# Editing a nanobody against Campylobacter thiamine-phosphate synthase

## The starting design

The starting design was a 126-residue nanobody set against two helical stretches and the neighbouring loops of thiamine-phosphate synthase from Campylobacter. Every structure here was predicted, and every binding outcome was computed from those structures rather than measured.

Target sequence: MNLSFYLVASKDKLSEEKFLNILKEAVKGGVCVIQLREKNLCARDFYKLAMRVKALCDELKTTLIINDRVDIALAVNACGVHLGQDDLPLKEARKLLGNEKIIGISTKTKEQIDEACKFGATYVGCGAIYKSLTKDSSVIGLKGLNELTSHIKEKKYSLKTVAIGGIKDENILSFKGMFVNSLAFSSAIMQSENVYQTCLDIKNKLEAVLSR

Starting nanobody: QVQLVESGGGLVQAGGSLRLSCAVSGRTSRIWRIGWFRQAPGKEREFVATILWINGYTLYADSVKGRFTISRDTAKNMVFLQMNSLKIEDTALYYCAVGVKNTGILDVDPSDMDYWGQGTQVTVSS

A model of the two together, with the target as the first chain:
Amino acid sequence: MNLSFYLVASKDKLSEEKFLNILKEAVKGGVCVIQLREKNLCARDFYKLAMRVKALCDELKTTLIINDRVDIALAVNACGVHLGQDDLPLKEARKLLGNEKIIGISTKTKEQIDEACKFGATYVGCGAIYKSLTKDSSVIGLKGLNELTSHIKEKKYSLKTVAIGGIKDENILSFKGMFVNSLAFSSAIMQSENVYQTCLDIKNKLEAVLSR
Amino acid sequence: QVQLVESGGGLVQAGGSLRLSCAVSGRTSRIWRIGWFRQAPGKEREFVATILWINGYTLYADSVKGRFTISRDTAKNMVFLQMNSLKIEDTALYYCAVGVKNTGILDVDPSDMDYWGQGTQVTVSS
């Protein structure tokens, strides 16, 4: 599974047409995983949007992950889900999704990494790495990230790692030597004036900093 | 269908070491877990160790913790059991088994396993 260039995307105030075009340009620029994240849509509207994004991802041969909603992921036949610590428990999501679907879990501690591995997570999100101006979330920093990735290596887990939170073009090179498999972006791409070029620039830096 | 072939059994002195191998073939995309079980003469088949295929999480029977290590090579579809500090009571026929059912638990009973190997004998002498 290649998850090296991970986009977390929300439609927000964008027209559907503009939103889908941003996703298309991001994939052309190197994005290989799209997480569709909608915290405020009703289930029917989220389903309709997810169907449109699924069709685009199928055309572009891109991995689609649905945030939180296992039911929507099943309904549109997404590649998998991403869950937080307060969402449907990983054990139950694995039962519903089966052995082959991707399940990612947000983590901040070694104990959460162990639990994710025990119950069949495919990857873990590790963050937040940097502080967000618009979000009051706890930050683990690069030191916290290194502690988590080192723990995974020590335990010899095959679990993949995705660093997330406040990652922008200017801080990508700080991840060199951190043994992460992926960096996740959101506003840095979604609010870019030229999505294709922004993604191409990011892709070039990712090869210098990511582990296998 | 999944096929399993164990190897590496034999005679070893107490305190010694032995490494068992299990080659897995067929529809390996269905594998949820692979485990080692053993059956001593006059006893029921018992759990030894298991590994969750997707992420490498392991679980051990209390009787072998700290002495046995299960591992896998996903590229070669192989599972191994490294057995150290062997005791006479470790003498048994050792089986490799595959579970394809996603029960959400790693603590496995022999009845939860779907495919079995032929077994390999481990004999620990004093």

Residues are numbered sequentially along each chain, without an antibody numbering scheme.

In CDR1, the binder's W32 lay against target R94 and N99, and R30 made a backbone hydrogen bond to N99. CDR3 converged on the same spot: binder V100 made a backbone hydrogen bond to target N99, while binder N102 hydrogen-bonded to N99 and the backbone of R94.

In CDR2, I54 covered target G120, and Y57 rested on target C117, K118 and Y157. Between them, binder N55 hydrogen-bonded to the target backbone at C117 and A121, and its own backbone paired with that of target S158. The framework residue R72 also hydrogen-bonded to S158.

## W32H+I54E

With W32H+I54E, predicted affinity fell below that of the starting design. The candidate could not be placed reliably, so its new contacts were unknown. Histidine offers less surface than tryptophan to target R94 and N99, and glutamate puts a charge where isoleucine had covered target G120. Either could have contributed.

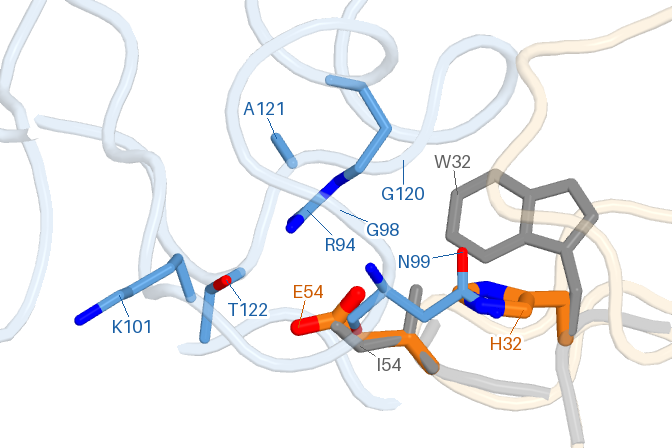
W32H+I54E is overlaid on the earlier pose near target R94, N99 and G120, with old side chains gray, new ones orange and target residues blue. Dashes in these pictures mark polar contacts in a single prediction; a bond that most other predictions lack is treated as absent in the text.

## N55L+N102Q

The N55L+N102Q candidate was predicted to bind more weakly than the start, and its position was uncertain. Leucine is close to asparagine in size, but its side chain cannot hydrogen-bond to the target backbone at C117 and A121. Glutamine keeps the amide at binder position 102, though its extra reach may have mismatched target R94 and N99.

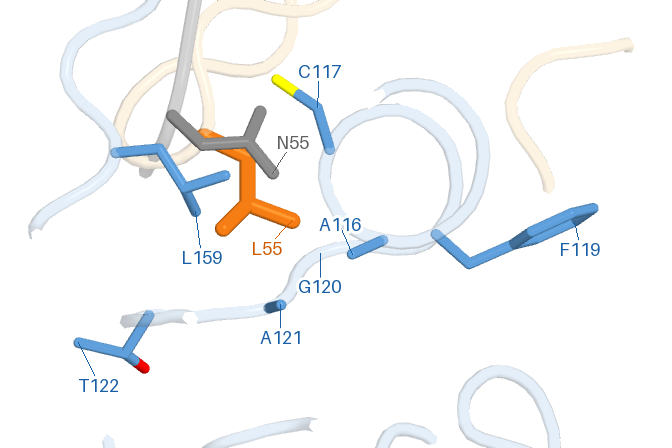
N55L is superimposed on the earlier pose beside target C117, G120 and A121.

## W32F+N55Y+Y57M

Computed binding went down from the start with W32F+N55Y+Y57M. No dependable arrangement emerged to explain why. A bulky tyrosine may have fitted poorly where N55 met the target backbone, while the other edits shrank or removed aromatic rings that had lain against the target.

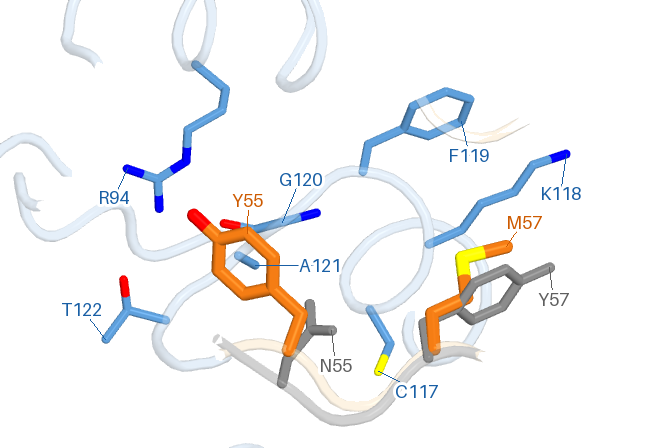
N55Y and Y57M are laid onto the earlier pose near target C117, K118 and A121.

## R30Y+N55W+L106D

The modelled interface deteriorated with R30Y+N55W+L106D, leaving the start as the best design so far. Binder R30 had bonded through its backbone, and L106 had only grazed target K118. Replacing the small, hydrogen-bonding N55 with tryptophan was therefore a plausible cause, although there was no trustworthy pose to confirm it.

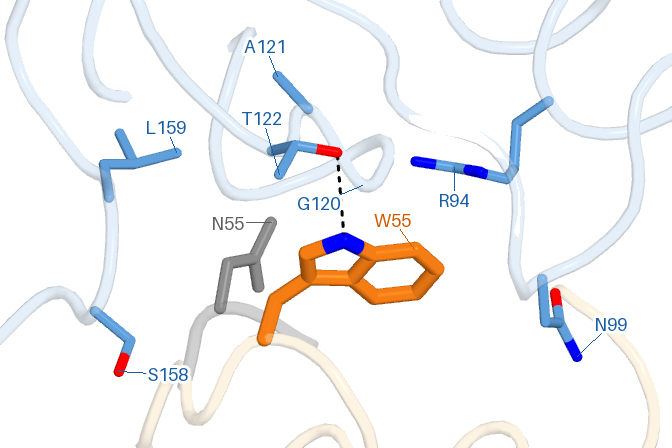
N55W is shown with target G120, A121, T122 and S158.

## R30N+N102V+I105F

Predicted affinity rose sharply over the start with R30N+N102V+I105F. Binder I105 had hardly reached target K91, whereas F105 lay against K91, K95 and F119. A phenyl ring suits such a patch, because the hydrocarbon stems of lysines provide nonpolar surface alongside the target's own ring.

Binder V102 gave up asparagine's hydrogen bonds but nestled against target R94, K95, G98 and N99. Binder N30 kept the backbone bond to N99. Better CDR3 packing was the likely explanation, though no edit was tested alone. All three were carried forward in the best design so far.

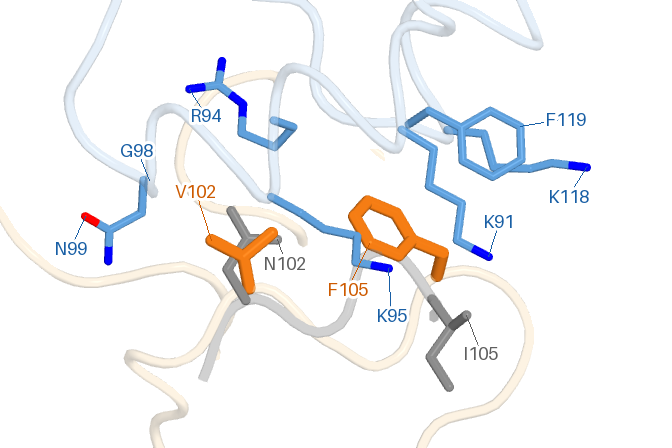
N102V and I105F appear among target K91, R94, K95, N99 and F119.

## T28I+L106D

Adding T28I+L106D improved the modelled interface further. Binder L106, which by now rested on target F119, became an aspartate that formed a salt bridge with target K118. Binder position 28 made no persistent contact before or after, so the charge pair seemed the likelier contributor. L106D had also appeared in the poorer N55W candidate, a reminder that a combined result says little about each member. Both edits were kept, and this became the best design so far.

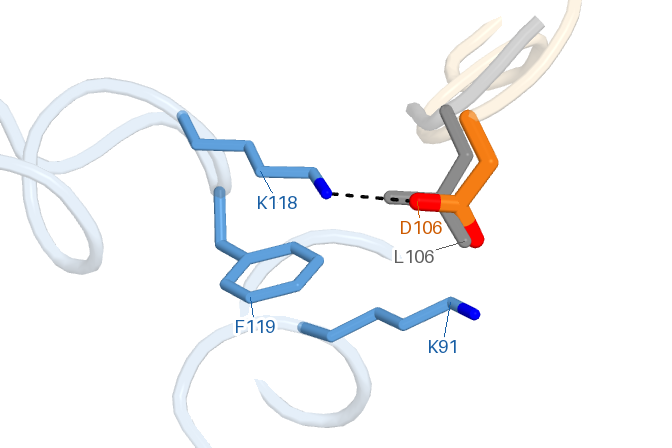
L106D is shown beside target K91, K118 and F119.

## Y57D+F105Q

Y57D+F105Q was predicted to bind far more weakly than the best design so far. Binder Y57 had covered target C117 and K118, and F105 had covered the patch around target F119. Exchanging both rings for polar side chains probably removed important packing, but the candidate's placement was too uncertain to assign contacts.

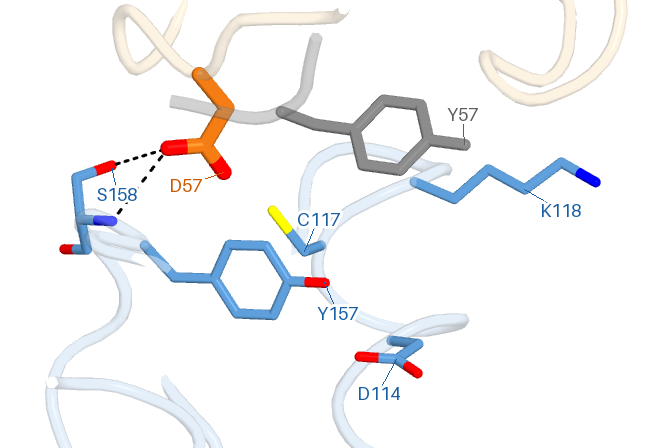
Y57D is drawn with target D114, C117, K118 and Y157.

## S29K+I54D

Computed binding dropped steeply with S29K+I54D, and no reliable pose was found. Binder S29 had only brushed target E100, while I54 had lain over target G120 and T122. Burying aspartate there would carry a cost in lost hydration, an inference consistent with the earlier candidate containing I54E.

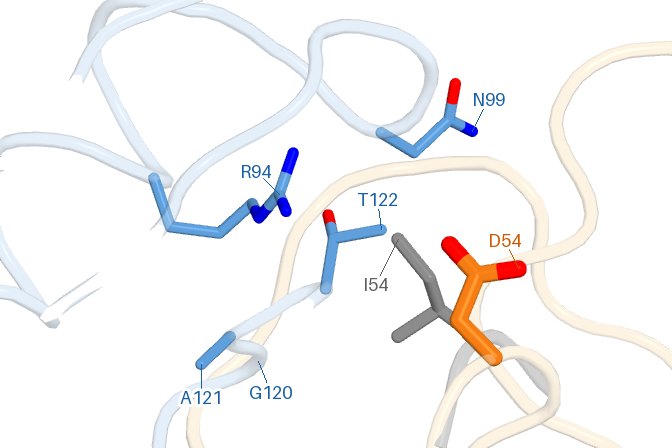
I54D is overlaid on the earlier pose near target G120, A121 and T122.

## L52V+G56Y+F105S

For L52V+G56Y+F105S, predicted affinity was much lower. Binder S105 held none of phenylalanine's contacts, and V52 lost leucine's faint ones. The new Y56 leaned on target S158, but the hydrogen bonds to S158 from binder N55 and R72 disappeared, as did N55's packing against target C117. CDR1 gained contacts with target N99, E100 and F119, apparently too little to compensate.

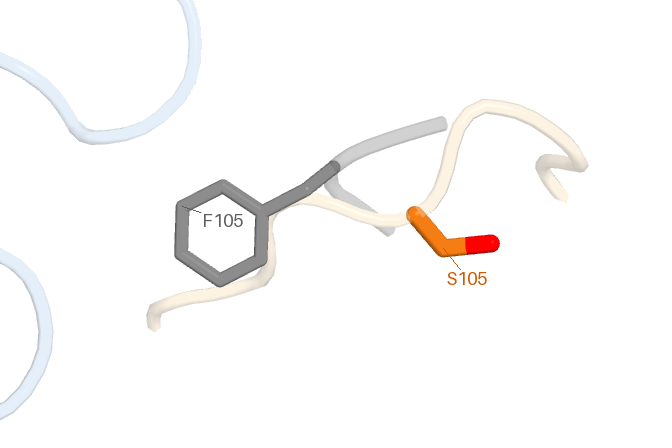
F105S is shown with the old binder laid onto the new pose and no target residue near enough to draw.

## L52G+I54P+Y57F

The modelled interface deteriorated greatly with L52G+I54P+Y57F. The binder shifted, bringing P54 against target R94, N99 and G120, and F57 against target C117 and Y157, while G52 made no lasting contact. Despite some new contacts elsewhere, the backbone bonds from binder N30 to target N99 and from binder N55 to target S158 were lost. Glycine loosens a backbone and proline constrains it, so together they may have reshaped CDR2.

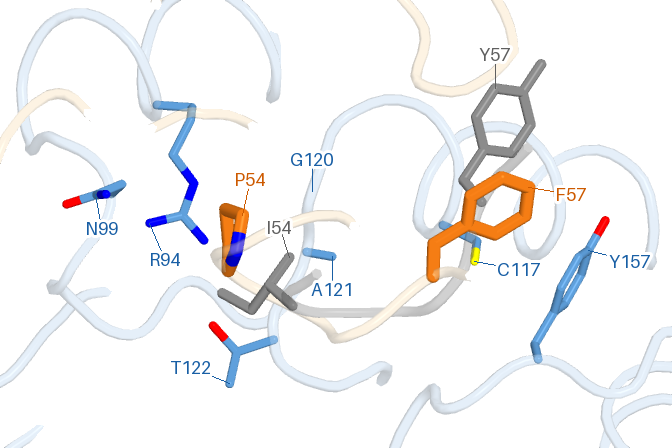
I54P and Y57F appear with target R94, N99, C117, G120 and Y157.

## S29H+V102D

S29H+V102D brought a large fall in predicted affinity. Binder H29, like serine, only skimmed target E100. D102 kept just a light touch on target R94, K95 and N99, where valine had fitted closely. Binder F105 also lost target K95, and the bonds to target S158 went, although binder N30 gained a backbone bond to E100. Nearby positive charges did not give aspartate a salt bridge, suggesting that this spot rewarded close packing more than charge.

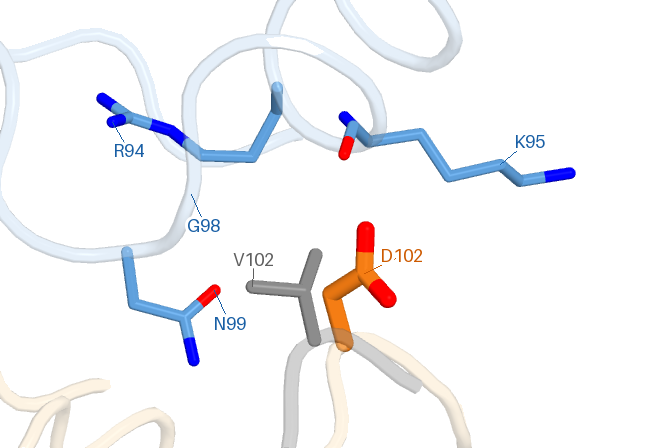
V102D is shown against target R94, K95, G98 and N99.

## S29N+W32Y+F105Q

With S29N+W32Y+F105Q, computed binding went far down. Binder N29 gained a hydrogen bond to target E100, but Y32 retained only target N99, losing tryptophan's contacts with R94 and G120. Binder Q105 left the phenylalanine patch for target K118, and the bonds to target S158 were lost again. The added hydrogen bond presumably could not repay those losses.

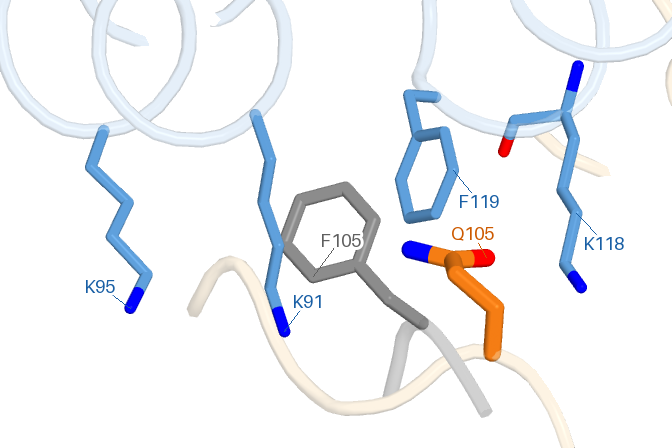
F105Q is drawn among target K91, K95, K118 and F119.

## Y57F+V100A+F105M

The Y57F+V100A+F105M candidate was predicted to bind much more weakly. Binder F57 kept tyrosine's contacts and added target Y157, and A100 preserved the backbone bond to target N99. M105, however, met target K118 instead of K91, K95 and F119, while binder V102 lost target G98 and N99. The losses centred on CDR3, suggesting that a flexible nonpolar chain could not stand in for the flat ring.

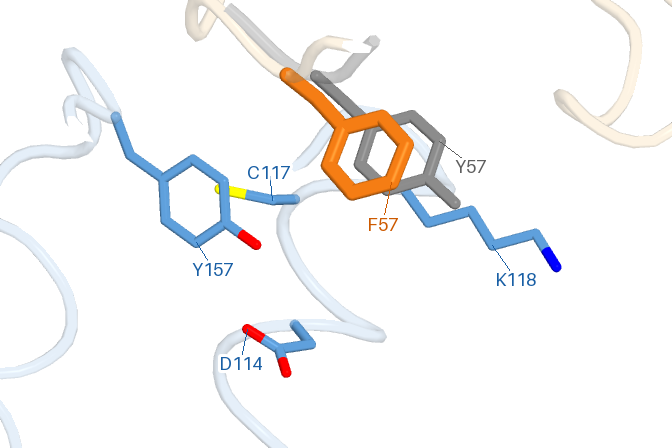
Y57F appears beside target D114, C117, K118 and Y157.

## N30K+Y57F+V102N

Predicted affinity was lower with N30K+Y57F+V102N. Binder K30 kept its backbone bond and added a salt bridge to target E100, and F57 again reached target Y157. Restoring N102 traded valine's broad packing for a hydrogen bond to target N99, and binder F105 lost touch with target K95. This supported a preference for valine at 102 without isolating it.

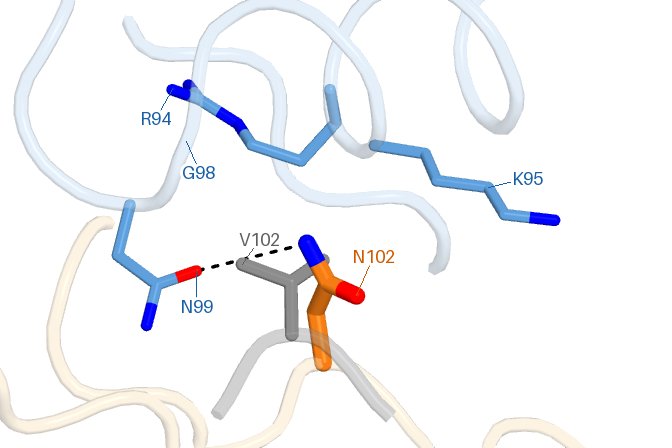
V102N is shown with target R94, K95, G98 and N99.

## W32Q+N55H

After W32Q+N55H, the modelled interface deteriorated severely, and the binder could not be positioned with confidence. Glutamine lacks the broad face that W32 had laid on target R94, N99 and G120. Histidine can hydrogen-bond, but its ring may not have matched asparagine's geometry at the target backbone.

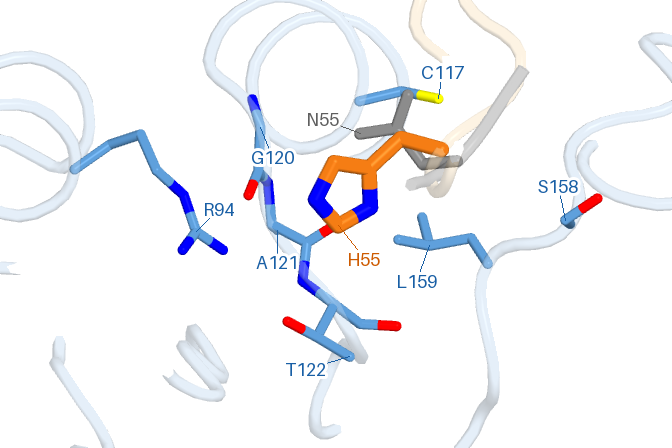
N55H is superimposed on the earlier pose near target C117, A121 and S158.

## W32D+N55K

W32D+N55K sent computed binding sharply down, with no credible pose to inspect. Aspartate removed the large ring at binder position 32, and lysine put a long, charged chain where a short amide had met target C117 and A121. Both changes plausibly disrupted a close fit.

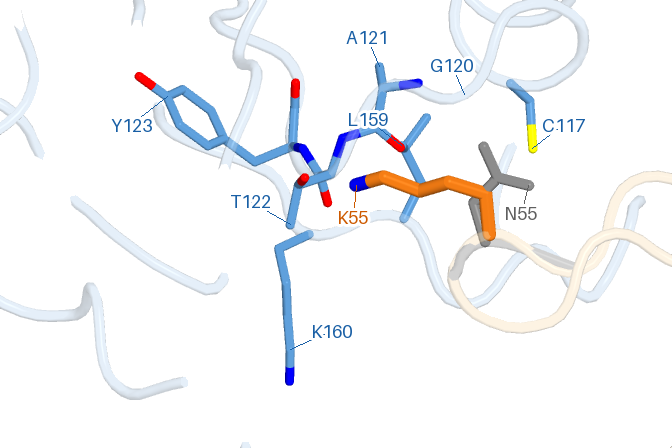
N55K is laid onto the earlier pose beside target C117, A121, T122 and L159.

## S29I+Y57D

Predicted affinity fell a long way with S29I+Y57D, and the new contacts could not be determined. Since binder S29 had scarcely met the target, Y57D was the stronger suspect. It removed the ring from target C117 and K118 and may have brought a negative charge near target D114.

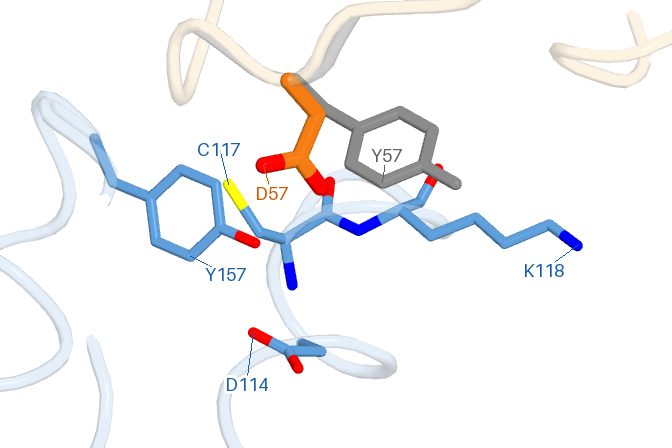
Y57D is overlaid on the earlier pose with target D114, C117, K118 and Y157.

## L52F+Y57V+D106V

L52F+Y57V+D106V gave far lower predicted affinity and no convincing placement. Valine could not preserve the salt bridge from binder position 106 to target K118, and it offered less surface than tyrosine at 57. Phenylalanine at 52 may also have crowded CDR2, but these effects could not be separated.

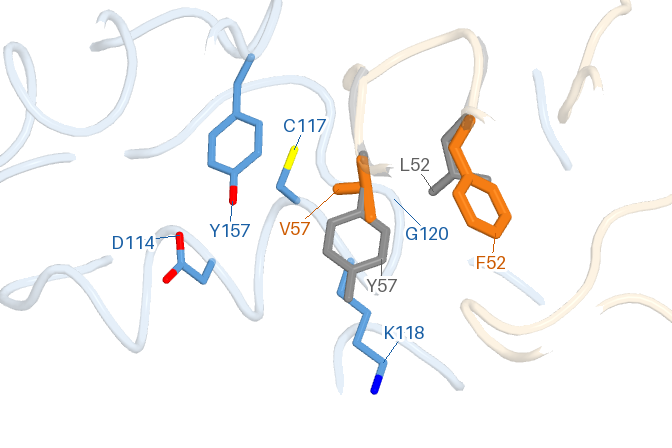
Y57V and L52F are superimposed on the earlier pose near target C117, K118, G120 and Y157.

## T28I+R30N+N102V+I105F+L106D

The best design overall carried T28I+R30N+N102V+I105F+L106D. It was predicted to bind far more tightly than the start, with moderate confidence in its modelled interface.

Final nanobody: QVQLVESGGGLVQAGGSLRLSCAVSGRISNIWRIGWFRQAPGKEREFVATILWINGYTLYADSVKGRFTISRDTAKNMVFLQMNSLKIEDTALYYCAVGVKVTGFDDVDPSDMDYWGQGTQVTVSS

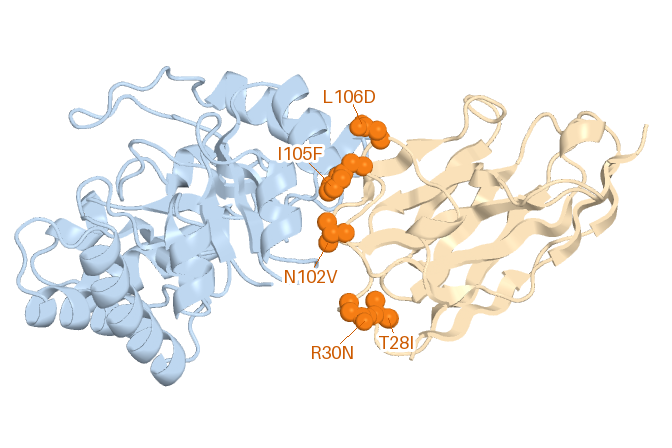
The whole final complex shows the target in pale blue and the binder in pale orange, with side chains that differ from the start as orange spheres.

## What this target wants from a binder

In CDR3, the predictions favored a compact nonpolar residue at 102 against target R94, K95, G98 and N99, an aromatic ring at 105 against K91, K95 and F119, and an acid at 106 to pair with K118. Elsewhere on the binder, they favored keeping the broad W32, nonpolar I54, aromatic Y57 and the small amide of N55, which bonded to the target backbone. Backbone bonds from binder positions 30 and 100 to target N99, and the bond from R72 to target S158, completed the interface.

Because edits always came in groups, these preferences remain inferences. The predictions argued against acids at binder positions 54, 57 and 102, against shrinking W32 or replacing N55, and against giving up the ring at 105. New polar contacts with target E100 never made up for packing lost elsewhere.